Designing a helical minibinder for ErpA

The target is ErpA, an iron-sulfur cluster insertion protein from an Actinomycetota bacterium. Its binding site spans several strands and a neighboring helix, with nonpolar side chains bordered by charged ones.

Target sequence: MSETLTHTVDLTEVARDKVRALIEAEANEELRLRIEVKTGGCSGFIYQLFFDEELSESDAVRDFNGVQVVVDMKSVPYLDGASIDYEDTIQKQGFTIDNPNAQSTCACGDSFG

Starting binder, 66 residues: SLSSSMSEEELYAAFLRLQEEAYREAMELFRRENGLDGEFSKEELQQIYFRAMIILRRKWKKLLAN

Backbone model:
């Protein structure tokens, strides 16, 4: 199969630029931003962010001007229309996830509201 | 394996523990690489956080493979 798997997760320009800077600082061009969803019992989803050097055949990849975002195919349906952003304000620093599919589920530690 | 026998609550607790471990390991590596022996600046903490995200992925995959 020669076709590339894809997903619909978006990466904002701010987040893309931050990831690029981090990959350059680590001097490892194989690093990609990975987002996974784990089901948390009967009511919730847990979002996990990583930097990952590896890909598998079951991974969907999108390129954002040289920065790649990877989602395993099992997670793709749960992340439809989601967006990854980066906050660098006085009150908050770090990656944030806006997922329109998140509903009245119990929040878990890495969840964003 | 550990991942196949753990409840969702146990898996989440393990993830949080690995996150803490990854952060601590990243701090130790950063100190060693830069000869630092004190409080980290905001910028240094940011670099440590991102390195911890790399380390966490490796630890998480290892846990799930077991």

All structures and outcomes here come from a model, and experiments might show different effects. Each step makes substitutions in the binder and is compared with the parent sequence, the best design so far.

1. What does Glu8Met + Gln19Lys do to the starting binder? Prediction: binding is weaker. Both positions lie in helix 1, where Glu8 rests on target Gly40 and hydrogen-bonds to the backbone of Gly41, while Gln19 has no steady partner. The variant has no reliable placement, so neither substitution can be singled out. The parent stays.

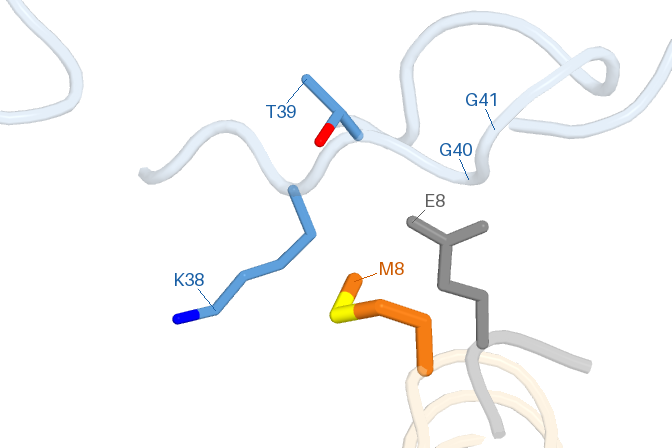
Glu8Met near target Lys38, Thr39, Gly40 and Gly41, with the old side chain gray, the new one orange and target residues blue. In every panel, a dashed line is a polar contact in that particular model; the text follows the consensus of the predictions, so the two can differ.

2. How does Gln19Met + Phe50Tyr fare? Prediction: binding is much weaker, with no dependable pose. Binder Phe50, in helix 2, sits among target Leu22, Phe51, Tyr86 and Phe95. A hydroxyl may be costly to bury in this largely nonpolar pocket, although the change at 19 could also contribute.

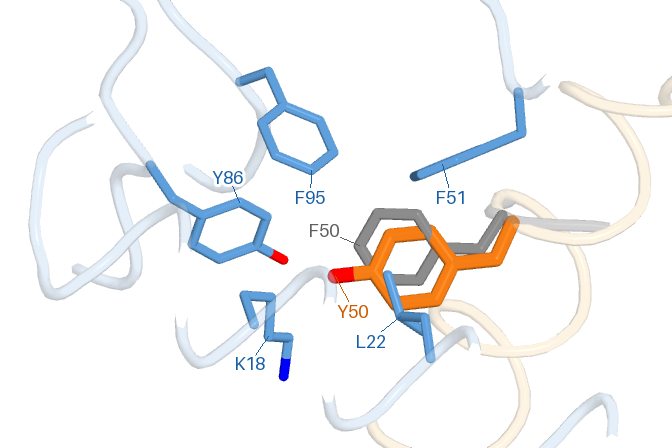
Phe50Tyr, overlaid on the earlier pose, with target Leu22, Phe51, Tyr86 and Phe95.

3. What follows from Gln46Asn + Arg57Tyr? Prediction: a far weaker binder that the model cannot place with confidence. In helix 2, Gln46 hydrogen-bonds to target Lys18 and Tyr86, and Arg57 forms salt bridges with target Glu36 and Asp52. Asparagine has less reach and tyrosine has no charge, so both sets of interactions are plausibly at risk.

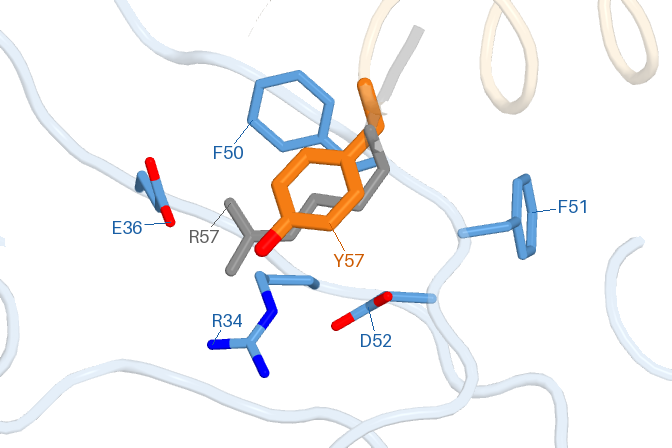
Arg57Tyr beside target Arg34, Glu36, Phe50 and Asp52.

4. What is the effect of Tyr12Phe + Met53Phe + Arg58Tyr? Prediction: binding weakens sharply and the pose becomes uncertain. In the parent, Tyr12 lies on target Ile46, Arg58 pairs with target Glu53, and Met53 nestles among target Leu49, Phe50, Phe51 and Phe95. A rigid ring may fit poorly where flexible methionine sits, but the three effects cannot be separated.

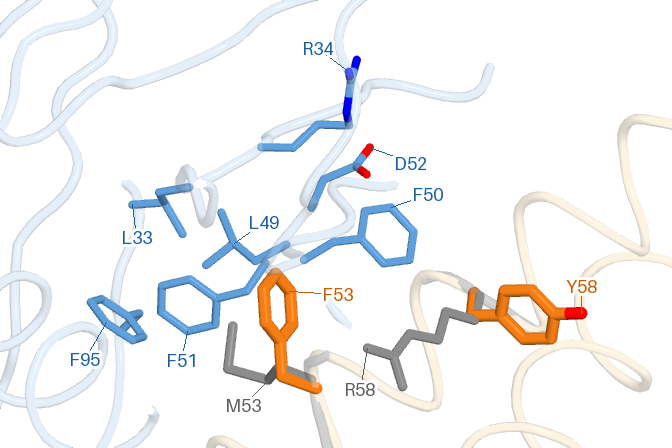
Met53Phe and Arg58Tyr, overlaid on the earlier pose, with target Leu49, Phe50, Phe51 and Phe95.

5. How does Gln47Asn + Ile54Tyr compare with the parent sequence? Prediction: much weaker binding, without a settled pose. Binder Gln47 only grazes target Ala25, whereas Ile54 fits against target Glu26, Leu31 and Phe51. Crowding by the larger tyrosine seems the likelier cause.

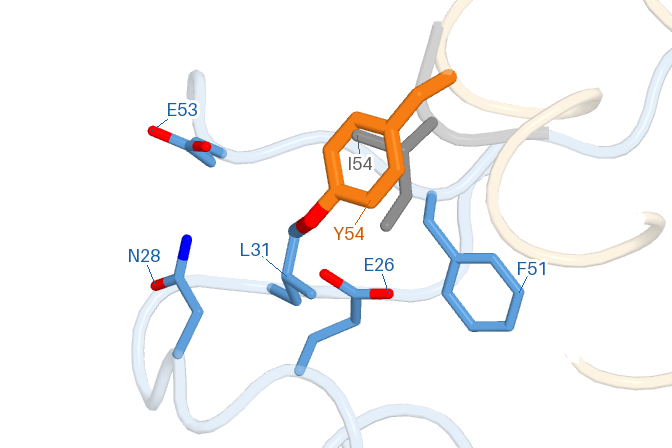
Ile54Tyr among target Glu26, Leu31 and Phe51.

6. What happens with Glu10Gln + Gln47Lys? Prediction: binding is stronger, and this becomes the parent sequence. Neither new side chain touches the target steadily, though binder Gln46 gains a hydrogen bond to target Asp88. Direct contacts explain little here. Both substitutions make the binder more positive, which may suit an acidic target.

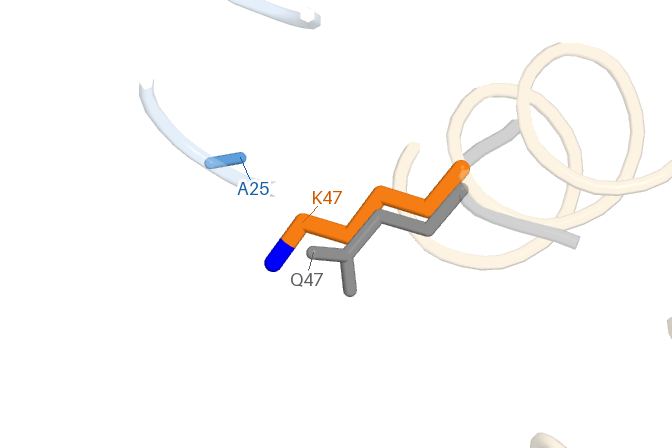
Gln47Lys near target Ala25.

7. Where does Lys42Arg + Met53Ala lead? Prediction: to far weaker binding and no trustworthy pose. Binder Lys42 lies against target Gln93, and arginine keeps its charge. Met53 contacts target Leu49, Phe50, Phe51, Phe95 and Phe112, with a backbone hydrogen bond to Phe51. Alanine probably leaves much of that pocket empty.

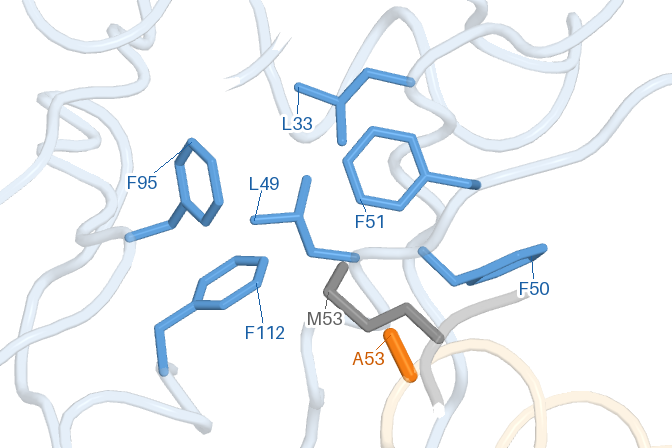
Met53Ala with target Leu49, Phe50, Phe51, Phe95 and Phe112.

8. How does the binder respond to Phe50Leu + Arg51Val? Prediction: it binds more strongly, and both substitutions carry forward. In this parent, binder Phe50 touches target Leu22, Ile23, Glu26, Leu31 and Phe51; leucine instead meets Leu22, Phe51 and Phe95. Val51 gives up the salt bridge to target Glu26. Meanwhile, binder Tyr49 reaches target Tyr86 and binder Ile54 reaches target Leu22, suggesting that smaller side chains let helix 2 seat better.

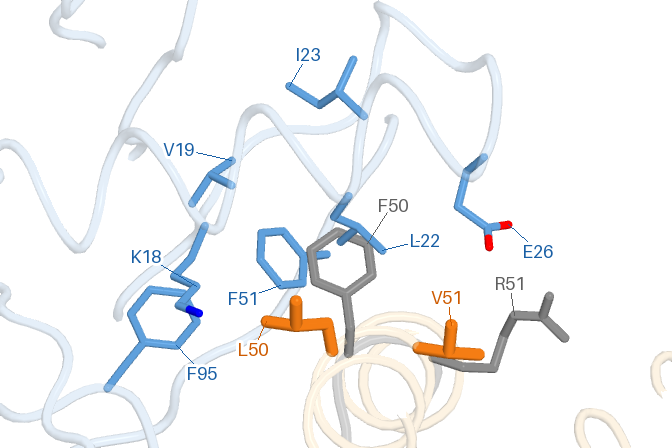
Phe50Leu and Arg51Val near target Leu22, Glu26, Phe51 and Phe95.

9. What does Tyr12Asn + Arg57Gln do? Prediction: binding is much weaker, and no convincing pose emerges. Asparagine offers less surface than tyrosine to target Ile46. Neutral glutamine cannot reproduce the salt bridges from binder Arg57 to target Glu36 and Asp52, which may be the greater loss.

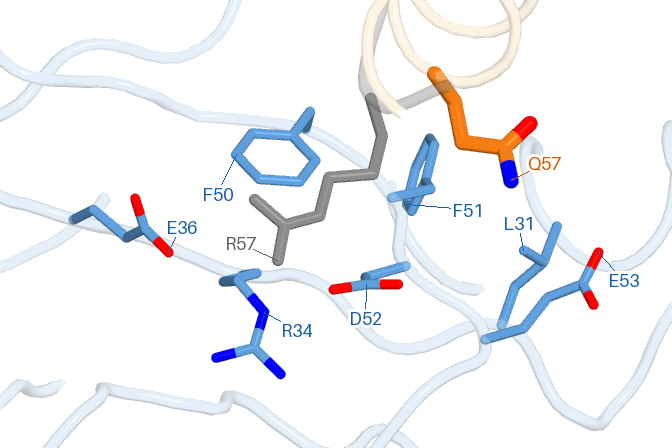
Arg57Gln facing target Arg34, Glu36, Phe50 and Asp52.

10. What comes of Leu56Trp + Trp60Phe? Prediction: considerably weaker binding, with the placement in doubt. Both helix 2 residues cover target Phe50, and Trp60 also lies on target Gln48. Although the pair stays hydrophobic, added bulk at 56 and a smaller ring at 60 may spoil the fit around these side chains.

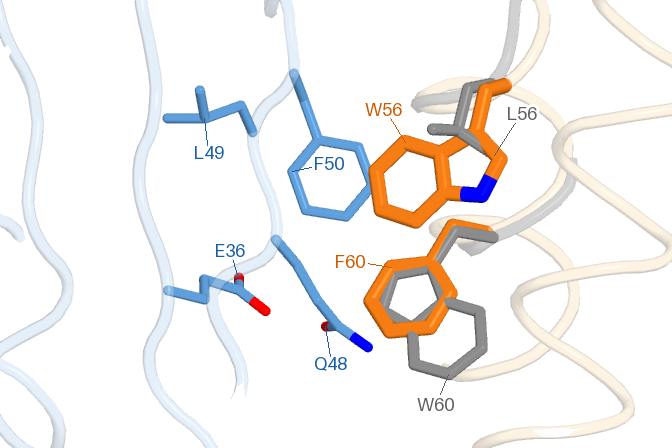
Leu56Trp and Trp60Phe, overlaid on the earlier pose, with target Glu36, Gln48 and Phe50.

11. How does Glu8Thr + Phe15Tyr perform? Prediction: binding weakens greatly, leaving no reliable pose. Binder Glu8 now only brushes target Thr39 and Gly41, while Phe15 rests on target Gln48 and Phe50. Threonine is less suited to a helix, and the added hydroxyl could alter how the ring sits, but the contacts do not settle the cause.

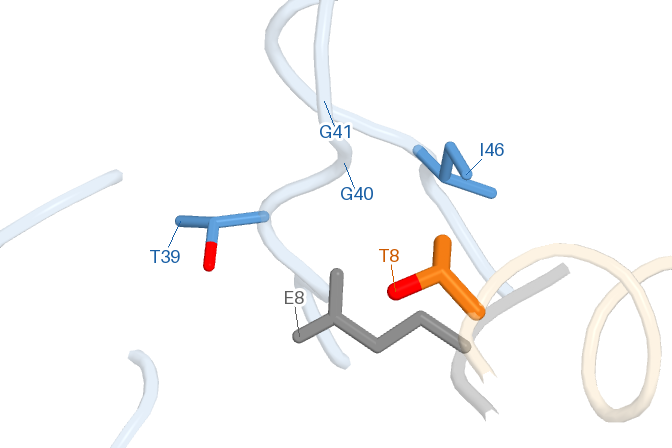
Glu8Thr, overlaid on the earlier pose, near target Thr39, Gly40, Gly41 and Ile46.

12. What is the result of Ile54Met + Arg57Val? Prediction: a much weaker binder whose pose is unresolved. Methionine changes the shape that binder Ile54 presents to target Leu22, Glu26, Leu31 and Phe51. Valine has neither the length nor the charge to pair with target Glu36 and Asp52, echoing the earlier losses when Arg57 is replaced.

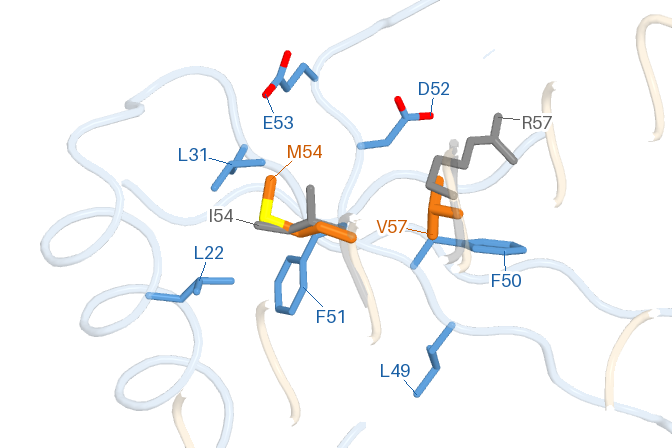
Arg57Val and Ile54Met, overlaid on the earlier pose, with target Leu22, Leu31, Phe51 and Asp52.

13. What does Lys42Ser + Leu50Val bring? Prediction: far weaker binding, with no clear placement. Serine cannot keep the salt bridge that binder Lys42 makes here with target Asp88. Valine branches close to the backbone, which may suit neither the helix nor the space Leu50 occupies beside target Leu22, Phe51 and Phe95.

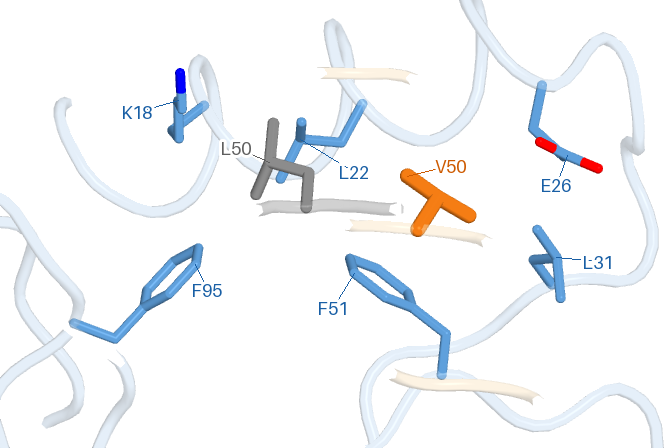
Leu50Val near target Leu22, Phe51 and Phe95.

14. How does Glu8Leu + Leu50Ala + Val51Arg compare? Prediction: binding is stronger, making this the parent sequence. The pose shifts. Where glutamate hardly made contact, Leu8 lies against target Lys38 to Gly40 and Ser43 to Ile46, and binder Leu11 reaches target Lys38. Ala50 touches only target Leu22, which binder Gln46 and Tyr49 now also meet, and Arg51 restores the salt bridge to target Glu26. These gains apparently outweigh lost contacts with target Tyr86 and Asp88, though no single substitution can claim the credit.

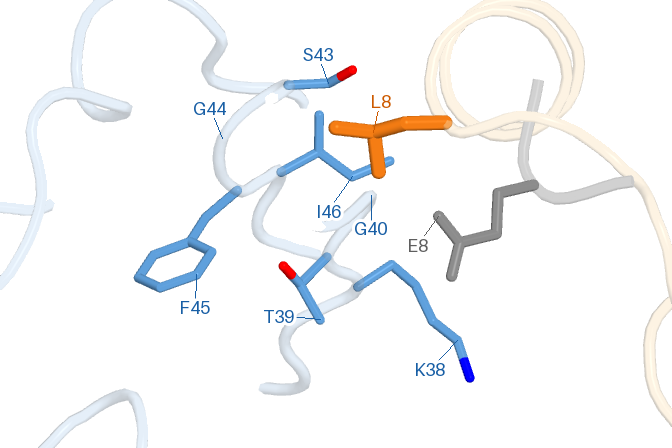
Glu8Leu against target Lys38 to Gly40 and Ser43 to Ile46.

15. What happens with Tyr12Trp + Arg57Tyr + Leu64Asp? Prediction: binding is much weaker. Trp12 keeps target Ile46 and adds Cys108, while Asp64 loses leucine's faint touch on target Lys38. Tyr57 preserves the packing and hydrogen-bonds to target Arg34, removing a close pair of like charges, but the salt bridges to Glu36 and Asp52 vanish. They seem to matter more than that repulsion. Binder Leu11 and Tyr49 also lose contacts.

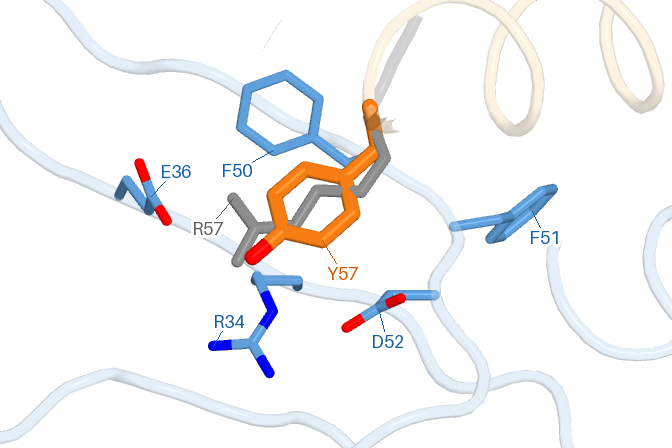
Arg57Tyr with target Arg34, Glu36, Phe50 and Asp52.

16. What is the effect of Phe15Tyr + Met53Leu + Arg57Gln? Prediction: a large weakening of binding. Tyr15 retains its packing and adds a hydrogen bond to the backbone of target Leu49. However, Leu53 touches only target Phe51, losing the rest of methionine's pocket and the backbone hydrogen bond, and Gln57 forms neither salt bridge. Small gains elsewhere apparently cannot offset these losses at the center of the interface.

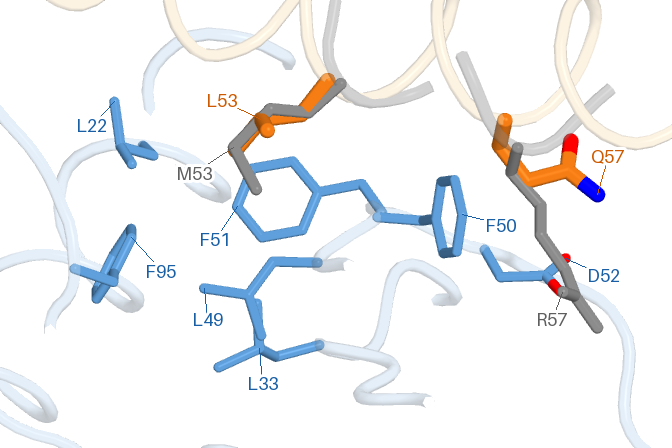
Met53Leu and Arg57Gln near target Leu49, Phe50, Phe51, Asp52 and Phe95.

17. Where does Leu8Glu + Ala50Val lead? Prediction: to much weaker binding in a shifted pose. Glu8 keeps only target Thr39 from leucine's broad patch. Val50 adds contacts with target Glu26 and Phe51, yet binder Met53 loses target Leu49 and its backbone bond to Phe51. Valine may push helix 2 out of position while glutamate loosens helix 1, so extra contacts at one residue need not help the whole.

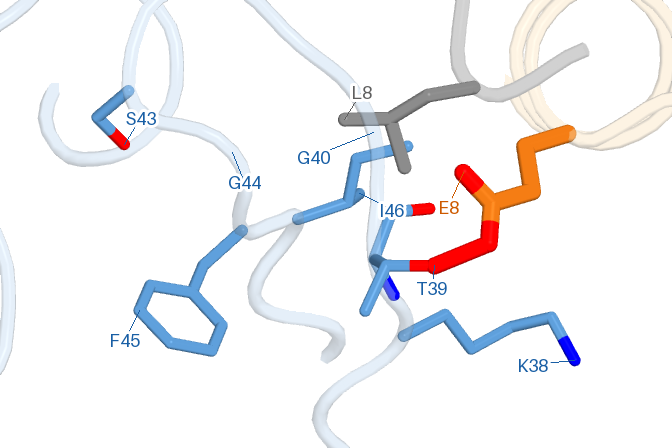
Leu8Glu beside target Lys38 to Gly40 and Ser43 to Ile46.

18. How does Gln19Ser + Ile54Thr + Leu56Asn fare? Prediction: binding is far weaker, with no credible pose. In the parent, Gln19 touches target Phe112, Ile54 meets target Glu26, Leu31 and Phe51, and Leu56 covers target Phe50. Small polar replacements probably leave this mostly nonpolar surface poorly covered.

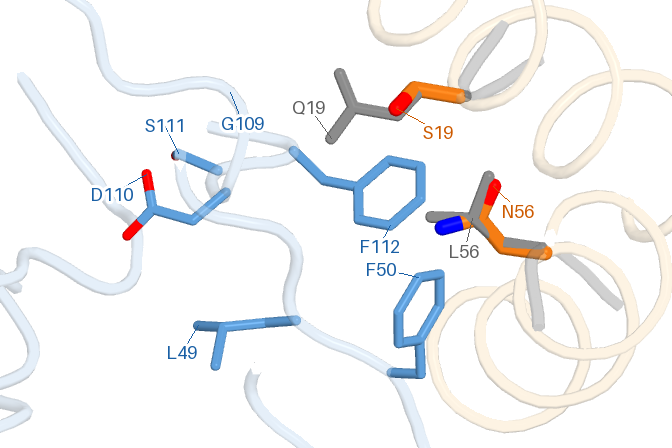
Gln19Ser and Leu56Asn, overlaid on the earlier pose, with target Leu49, Phe50 and Phe112.

19. What does Tyr12Gln + Glu43Arg do? Prediction: binding is about the same, and the parent stays. Gln12 still lies on target Ile46, and binder position 43 has no steady partner with either charge. A few contacts elsewhere slip, including binder Gln46's hydrogen bond to target Lys18, with little apparent cost. Position 12 seems not to require a ring.

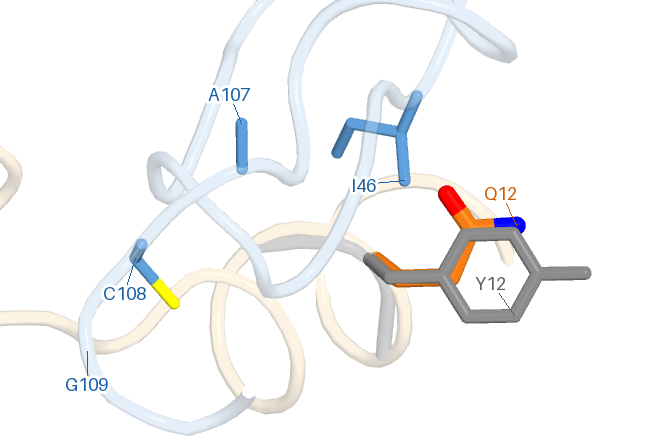
Tyr12Gln near target Ile46, Ala107, Cys108 and Gly109.

The best design comes from step 14. It differs from the start by Glu8Leu + Glu10Gln + Gln47Lys + Phe50Ala, with Arg51 restored. Its predicted binding is much stronger than that of the starting binder, and its interface is modelled with confidence.

Final binder: SLSSSMSLEQLYAAFLRLQEEAYREAMELFRRENGLDGEFSKEELQKIYARAMIILRRKWKKLLAN

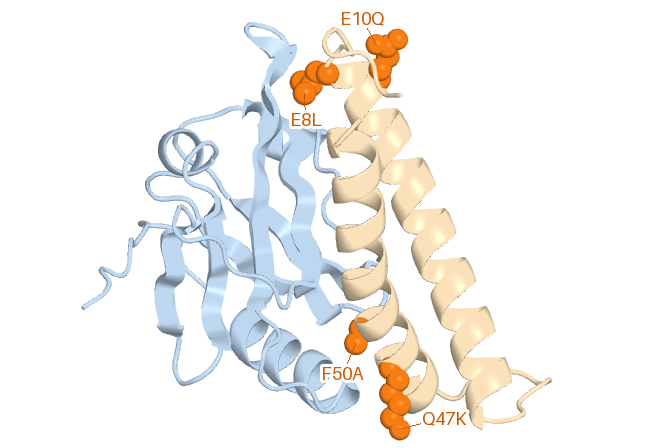
The final complex, with the target pale blue, the binder pale orange and side chains that differ from the start as orange spheres.

What does ErpA want from a binder? Because substitutions always come in groups, preferences at single positions are inferences. On helix 2, the predictions favor flexible Met53 in the pocket formed by target Leu49, Phe50, Phe51, Phe95 and Phe112, and long, positive Arg57 bridging target Glu36 and Asp52. Every variant replacing either is predicted to bind far more weakly. Nonpolar Ile54 suits target Leu31 and Phe51, while Leu56 and Trp60 cover target Phe50. At the edges, Arg51 and Lys61 pair with target Glu26 and Glu54, although the first pairing appears dispensable.

On helix 1, the predictions favor leucine at 8 against the target's Lys38 to Ile46 stretch, and Phe15 on target Gln48 and Phe50. Binder positions 12 and 43 allow some freedom, and a more positive surface at 10 and 47 appears helpful.

At binder position 50, the models favor alanine or leucine and argue against valine or tyrosine. They also advise against neutralizing Arg57, reshaping Met53, and putting bulky rings or small polar side chains at 54 and 56.